Researcher: A glutamate on an exposed strand sits amid the site on this target, a Psychrobacter thioesterase.

The target sequence is MNQTTDIIIDERIFIFETVMRVRSTETDFGQYMSIQALSTNFIEAMKRFFYSRGIKDINTDYQGLVVNNMTISSISFVRAREELLYEVGVSDLAAETGNIVIKVSRMFDTSIVAKASMQFANYDYRLNQLIPLSQTIIDALDTQPFIEDPDGILP

The starting nanobody is QVQLQESGGGLVQAGGSLTLSCAVSGLTFSTYAMGWFRQAPGKEREFVAAITKVLGLGYYTDSVKGRFTISRDNAKNTVFLQMNSLKPEDTAVYYCAAPTPYGSIFYSGKESYFYWGQGTQVTVSS

Predicted complex (target, then binder):
């Protein structure tokens, strides 16, 4: 039995959103957005979130966050010119890695399109190896205390 | 023309309650996340609460969690801030804010918000 692995999301973790319209170049045979294009847009949404937190692609010490694992659950197909909402959150933030979680829905009717979970790590381009997350990165991404409280439903 | 108009401010004793409202016109309200910020004299404007557009989830700064509740009524193009158990340190001008159309939004980041109301004064006496 083949089933799409569902990505279970606590939607209370979403702290960022961005909108991207499906381009004609992003569809297979002019019909539906390809999974390759969807993957690229997940990276773009993540980068927009990082930029909003002051995290550049590569810093002055030649270090940057890289994605080393991505899981995608594609739920419904979308066509060119559809406007999609990408809701972005952080989970499992630790000393060496964290996860970016994304839910994609249609702007028009809020129907779900896809979900993704992406593990990121810090890469040193001069050493050509992974290194721990800097405290600056952790502080920029540690939004969890007021969003991910296990009892985050107020009274 | 996008307009945000806050109301409901006033003078209240510590421990009391107020409900702030923000009437929004000139945009398709249901497609916008909304925020409340506040500014005390001599301080920078700070995040208080935000509400998402899809599920209407509320996010709060730590100092107001459990006391404040953000809500929205899309039929009335209005966002609310219910403020309970008010403290003197809640004294500030409260601003309603909305992001640019199709902008990227970090919910608690004031830089994500483009449209601002004129503010409503909340004063909590000790």
């Amino acid at each position: 039995m083949n089933q799409t692995t569902d990505i279970i999301i606590d939607e209370r973790i979403f702290i960022f959103e961005t909108v991207m319209r499906v381009r004609s170049t992003e569809t297979d045979f002019g019909q539906y957005m390809s999974i390759q294009a969807l993957s690229t847009n997940f990276i773009e949404a993540m980068k927009r979130f990082f930029y909003s937190r002051g995290i550049k692609d590569i810093n002055t010490d030649y270090q940057g966050l890289v994605v080393n694992n991505m899981t995608i659950s594609s739920i419904s197909f979308v066509r060119a010119r559809e406007e999609l909402l990408y809701e972005v959150g952080v989970s499992d933030l630790a000393a060496e890695t964290g996860n970016i979680v994304i839910k994609v829905s249609r702007m028009f009717d809020t129907s779900i399109v896809a979900k993704a979970s992406m593990q990121f790590a810090n890469y040193d381009y001069r050493l050509n190896q992974l290194i721990p997350l800097s405290q600056t990165i952790i502080d920029a991404l540690d939004t969890q205390p007021f969003i991910e409280d296990p009892d985050g439903i107020l009274p | 023309q996008v307009q945000l108009q806050e109301s409901g401010g006033g003078l209240v004793q510590a421990g009391g309650s107020l409900t702030l409202s923000c009437a929004v016109s000139g945009l398709t309200f249901s497609t916008y996340a909304m925020g409340w910020f506040r500014q005390a004299p001599g301080k920078e404007r700070e995040f208080v609460a935000a509400i998402t557009k899809v599920l209407g989830l509320g996010y709060y700064t730590d100092s107001v969690k459990g006391r404040f509740t953000i809500s929205r009524d899309n039929a009335k193009n209005t966002v609310f801030l219910q403020m309970n158990s008010l403290k003197p340190e809640d004294t500030a001008v409260y601003y309603c804010a909305a992001p640019t159309p199709y902008g990227s939004i970090f919910y608690s980041g004031k830089e994500s918000y483009f449209y601002w109301g004129q503010g409503t004064q909340v004063t909590v006496s000790s």

How do they meet?

Modeller: The nanobody's CDR3 pairs backbone to backbone with target Ile15 and Glu17, and its Lys53 forms a salt bridge with that glutamate. Numbering is sequential, not an antibody scheme. Mutated residues are always the nanobody's, and their partners the target's. All structures and effects here come from a prediction model, and real binding may differ.

Researcher: Take L55M+G103S+Y107K+S108Q. Leu55 touches Glu11, Gly103 grazes the strand, Tyr107 hydrogen-bonds to Ile15 and Glu17, and Ser108 is free. Does this strengthen binding?

Modeller: No, predicted binding gets far weaker, with no reliable pose. Losing the ring against the strand may contribute, but four changes obscure the cause.

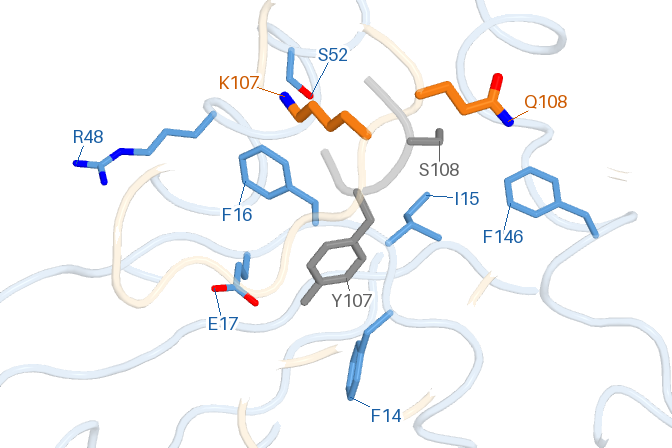
Y107K+S108Q overlaid on the earlier pose near target Ile15 and Glu17, with old side chains gray, new ones orange and target residues blue. In every panel, a dashed line is a polar contact in that particular model; some don't hold up in repeat predictions, and the text doesn't count them.

Researcher: In Y102G+F106H, Tyr102 touches Val19 and hydrogen-bonds to Glu83, while Phe106 lies against Ile15, Phe49 and Arg53. Does stronger binding result?

Modeller: No, modelled binding weakens sharply, and the placement becomes uncertain. Glycine removes a whole side chain and may loosen CDR3.

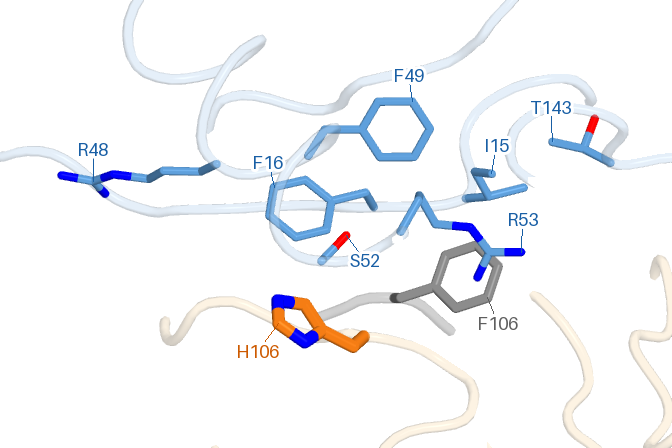
F106H beside target Ile15, Phe49 and Arg53.

Researcher: For Y59F+I105V, Tyr59 in CDR2 hydrogen-bonds to the Phe14 backbone, and Ile105 pairs with Glu17. Which way does binding move?

Modeller: Upward in the prediction, making this the baseline. The pose shifts, Phe59 rests against Phe14 and Ile15, and Val105 keeps the pairing. A plain ring may suit that hydrophobic patch, and valine favors strands.

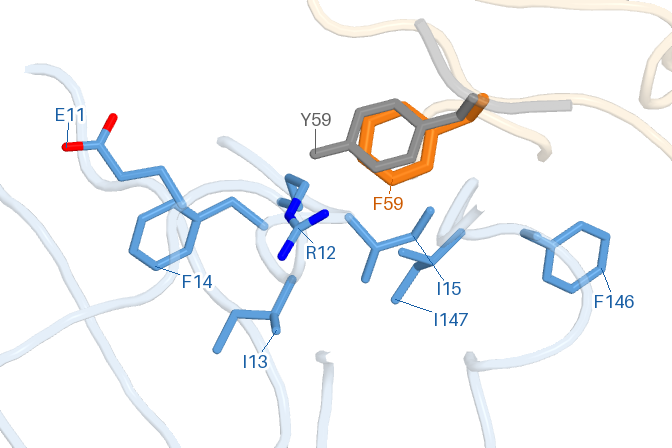
Y59F beside target Phe14 and Ile15.

Researcher: S104H+F106Y changes Ser104, hydrogen-bonded to Thr18, and Phe106, beside Phe49. Is binding strengthened?

Modeller: No, it is predicted to be far weaker. Neither new residue holds a steady contact, perhaps because larger groups crowd the strand.

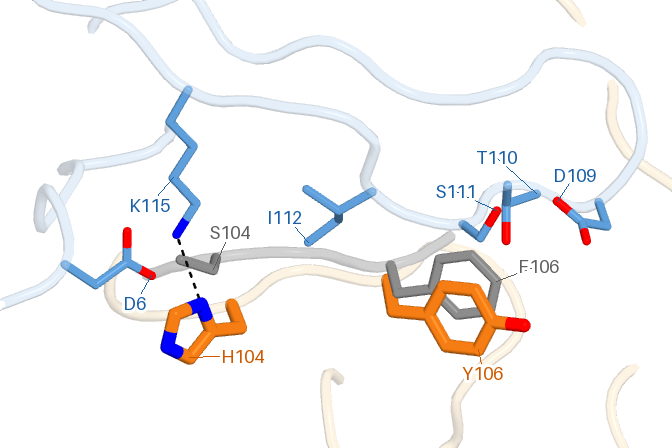
S104H+F106Y near target Thr110 and Ile112, with the old binder overlaid on the new pose.

Researcher: F59Y+V105G alters the ring on Phe14 and the valine on Glu17. Does it beat the baseline?

Modeller: No, computed binding falls steeply, without a convincing pose. Tyr59 is tolerated in the starting design, so suspicion falls on glycine, whose flexibility could undermine strand pairing.

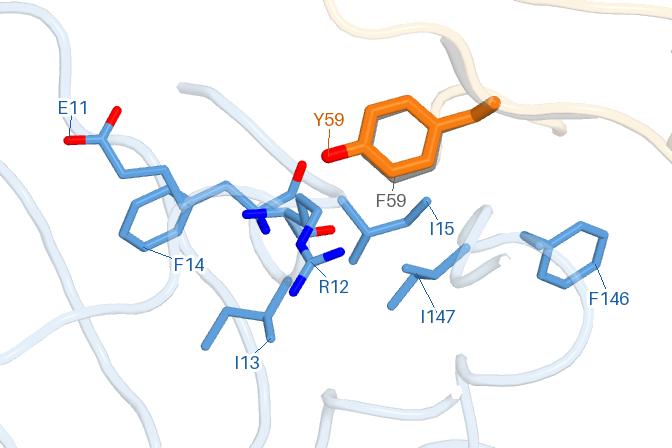
F59Y overlaid on the earlier pose near target Phe14 and Ile15.

Researcher: In CDR1, T31W+A33P replaces residues that only brush Met107 and Glu17, respectively. Where does that push binding?

Modeller: Upward, the model suggests, and both mutations carry forward. In a shifted pose, Trp31 and its neighbor Tyr32 reach Met107, and Pro33 meets Glu17. Added hydrophobic contact or a stiffer loop could explain it.

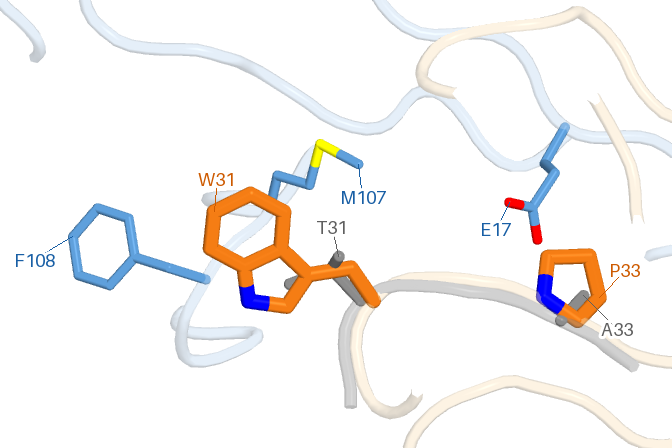
T31W+A33P beside target Glu17, Met107 and Phe108.

Researcher: Consider F59W+V105E. Phe59 now also touches Pro145 and Ile147, and Val105 still pairs with Glu17. Does binding strengthen?

Modeller: No, it is expected to weaken greatly. The nanobody docks differently, with Trp59 on Met107 and Glu105 on Ile112. In the old pose, Glu17 would probably repel another acid.

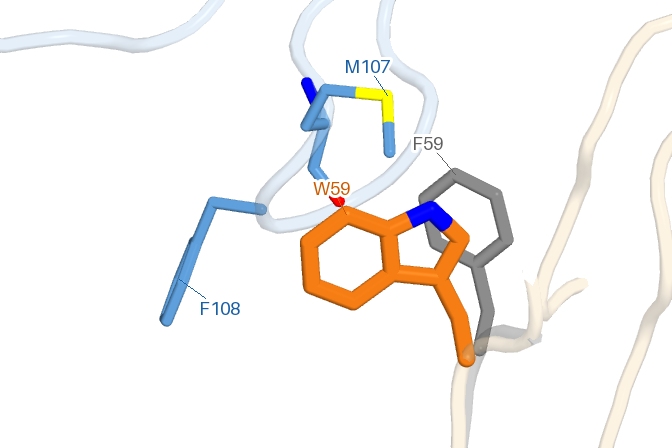
F59W near target Met107 and Phe108, with the old binder overlaid on the new pose.

Researcher: L57F+V105Q changes that valine and Leu57, which skims Glu11, Arg12 and Ile147. Is the result stronger than the baseline?

Modeller: No, predicted binding is much weaker, and no dependable pose emerges. Glutamine lacks valine's strand-favoring branch, though the bulkier Phe57 could also matter.

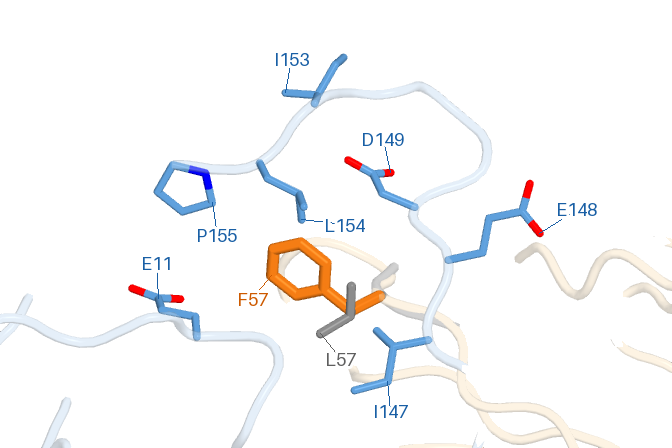
L57F overlaid on the earlier pose near target Glu11 and Ile147.

Researcher: With Y32T+Y107F, Tyr32 starts on Met107, and Tyr107 lies along Phe14 to Glu17. In which direction does binding go?

Modeller: Downward in the model. The pose shifts and Thr32 loses contact. Phe107 keeps the Ile15 pairing but has no hydroxyl for Glu17, and new contacts with Phe146 apparently fail to compensate.

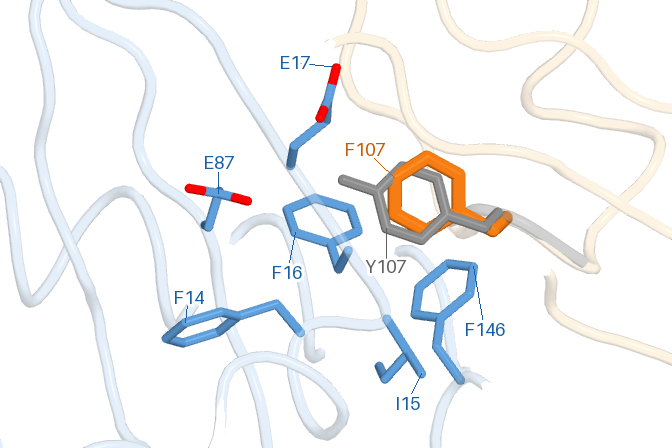
Y107F beside target Ile15, Glu17 and Phe146.

Researcher: Y102F+S104I removes hydroxyls from Tyr102, on Val19, Glu83 and Met107, and Ser104, bonded to Thr18. Does that strengthen binding?

Modeller: No, modelled binding is far weaker. In a different pose, Phe102 meets Leu154, and Ile104 meets Ile112 and Lys115. Isoleucine cannot make the serine's hydrogen bond, which may help position CDR3.

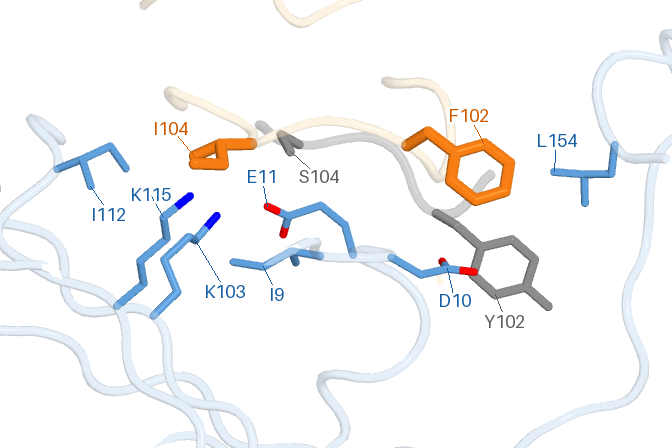
Y102F+S104I near target Ile112, Lys115 and Leu154, with the old binder overlaid on the new pose.

Researcher: F59Y+V105G+F106W+Y107V alters the ring on Phe14 and the CDR3 stretch along Ile15 and Glu17. Does stronger binding follow?

Modeller: No, the prediction is much weaker binding. The nanobody relocates, putting Tyr59, Trp106 and Val107 around Thr110, likely because the strand pairing is disrupted.

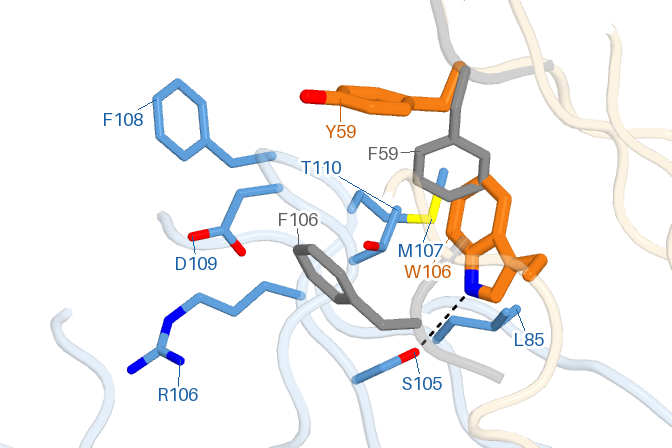
F59Y+F106W near target Leu85 and Thr110, with the old binder overlaid on the new pose.

Researcher: Y102R+G103Y+F106Y+Y107F changes CDR3 residues touching Glu83, Thr18 (lightly), Phe49 and Glu17, respectively. Which way does it push binding?

Modeller: Nowhere; predicted binding stays about level, and the baseline stands. Yet the pose differs, with Arg102 bonded to the Ile153 backbone and Tyr106 and Phe107 on Thr110. That says little about their fit at the original site.

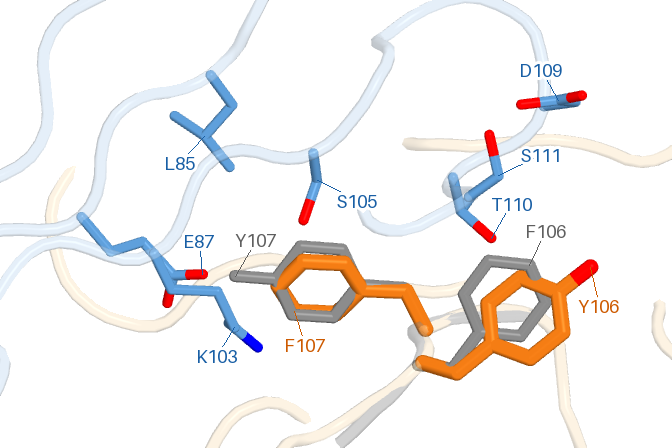
F106Y+Y107F near target Leu85, Glu87 and Thr110, with the old binder overlaid on the new pose.

Researcher: In K53R+L55H+F106H+S112D, Lys53 now contacts Leu85 and the Met107 backbone, Leu55 grazes Glu11, Phe106 touches Phe49, and Ser112 is free. Does binding strengthen?

Modeller: Yes, it strengthens in the prediction, giving a new baseline. Arg53 forms a salt bridge with Glu17, His55 hydrogen-bonds to Glu11, His106 keeps most of the old ring's contacts, and Asp112 has no steady partner. Matching the target's acids plausibly helps, though no mutation is isolated. His106 is evidently tolerated here, which points toward Y102G in the second step.

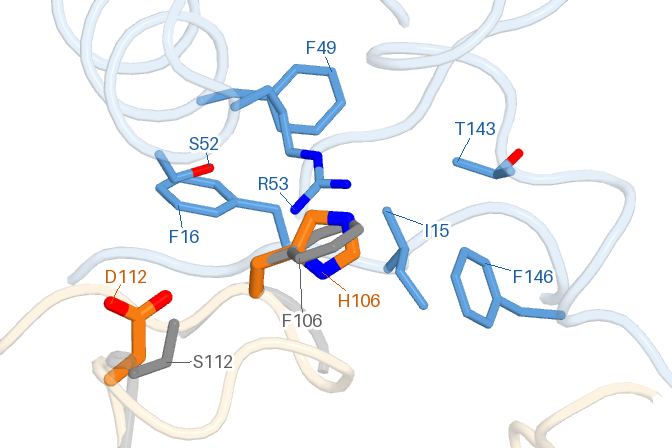
F106H+S112D with target Ile15, Phe49 and Arg53.

Researcher: P33N+V54F replaces Pro33, on Glu17, and Val54, on Glu87 and Thr110. Does it outdo the baseline?

Modeller: No, computed binding drops heavily, although Asn33 hydrogen-bonds to Glu17 and Phe54 reaches Leu85 and Met107. The pose shifts and the nanobody's Phe47 leaves target Phe146, so local gains may cost fit elsewhere.

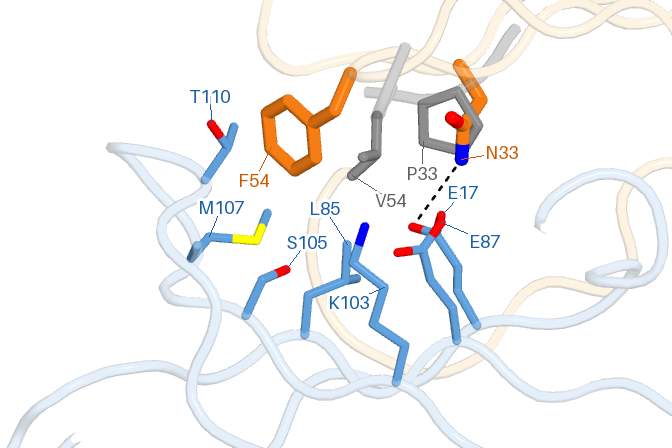
P33N+V54F beside target Glu17, Leu85 and Thr110.

Researcher: For H106W+Y107M, His106 sits against Ile15, Phe49 and Arg53, and Tyr107 bonds to Ile15 and Glu17. Where does binding head?

Modeller: Far downward, as modelled. Trp106 touches more of the target and Met107 keeps the backbone pairing, but the nanobody loses Tyr107's bond to Glu17 and Val105's packing there. Those losses may outweigh the added bulk.

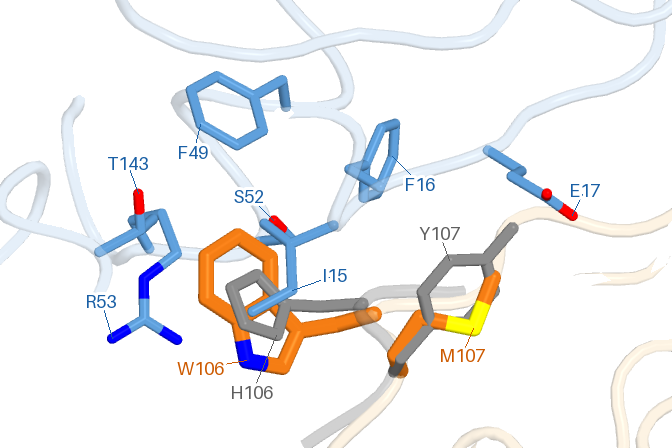
H106W+Y107M beside target Ile15, Glu17 and Phe49.

Researcher: L57I+G103I+S104G+Y107R changes Leu57 on Glu11, Gly103 skimming the strand, and the hydroxyls bonded to Thr18 and Glu17. Is binding strengthened?

Modeller: No, it is predicted to be far weaker, with no trustworthy pose. Arginine could complement Glu17, but that apparently cannot offset so much remodelling of CDR3.

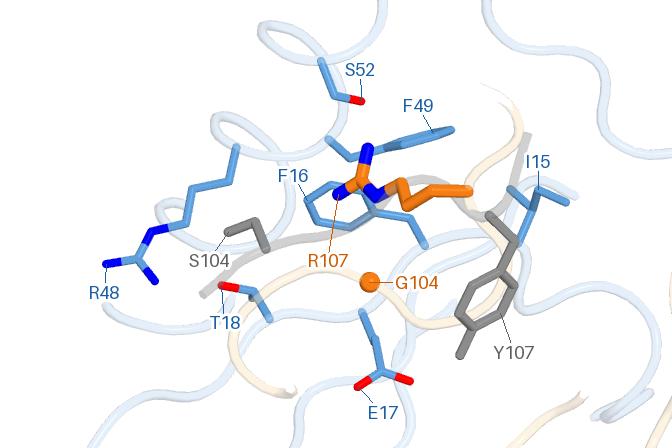
S104G+Y107R overlaid on the earlier pose near target Glu17 and Thr18.

Researcher: W31D+Y107A replaces Trp31, now on Phe108, and Tyr107, on Ile15 and Glu17. Does stronger binding result?

Modeller: No, expected binding weakens severely, and the model finds no settled pose. Removing both rings probably sacrifices too much packing.

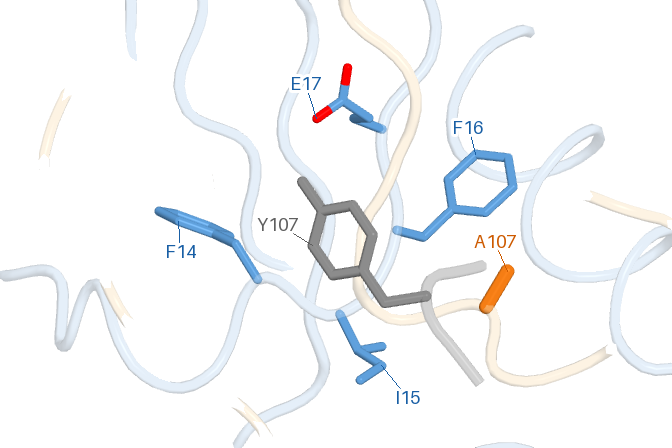
Y107A overlaid on the earlier pose near target Ile15 and Glu17.

Researcher: In P33M+Y102H+G103L+Y107I, Pro33 and Tyr107 contact Glu17, Gly103 brushes it, and Tyr102 touches Glu83 and Met107. Which way does binding move?

Modeller: Steeply downward in the prediction. Met33 still touches Glu17, but His102 and Leu103 hardly engage, and Ile107 keeps Ile15 while losing Glu17. A weaker hold on that glutamate may again contribute.

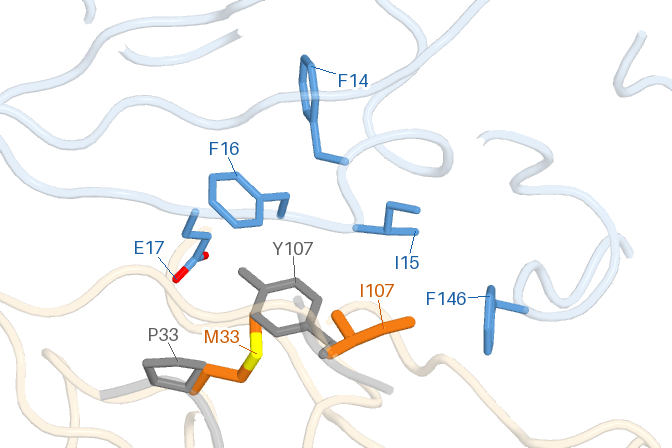
P33M+Y107I beside target Ile15, Glu17 and Phe146.

Researcher: Which design comes out best, and what does this target want?

Modeller: The best carries T31W+A33P+K53R+L55H+Y59F+I105V+F106H+S112D, with a confidently modelled interface and far better predicted binding than the start.

Its sequence is QVQLQESGGGLVQAGGSLTLSCAVSGLTFSWYPMGWFRQAPGKEREFVAAITRVHGLGFYTDSVKGRFTISRDNAKNTVFLQMNSLKPEDTAVYYCAAPTPYGSVHYSGKEDYFYWGQGTQVTVSS

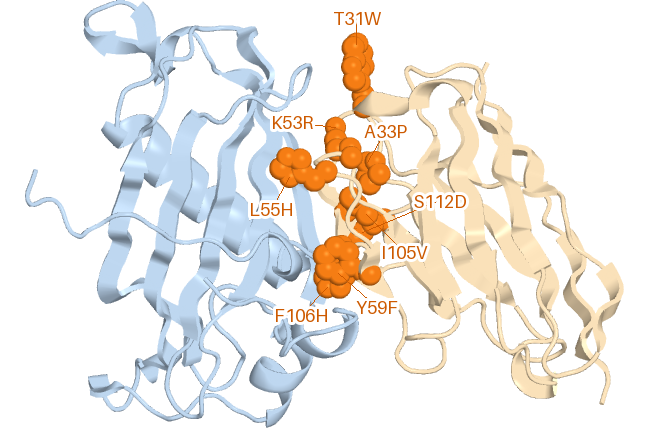
The final complex, target pale blue and nanobody pale orange, with side chains changed from the start as orange spheres.

Modeller: The predictions favor CDR3 paired with target Ile15 and Glu17, using a small hydroxyl at nanobody position 104, a branched hydrophobic residue at 105, phenylalanine or histidine at 106 and tyrosine at 107. Tyr102 covers target Glu83 and Met107. Around that core, they favor the nanobody's Arg53 and Pro33 against Glu17, His55 toward Glu11, and aromatic rings at 31 and 59 for target Phe108 and Phe14. They disfavor glycine or long polar side chains at 105, extra bulk at 54 or 104, and giving up Tyr107. Because every step combines mutations, these preferences remain inferences.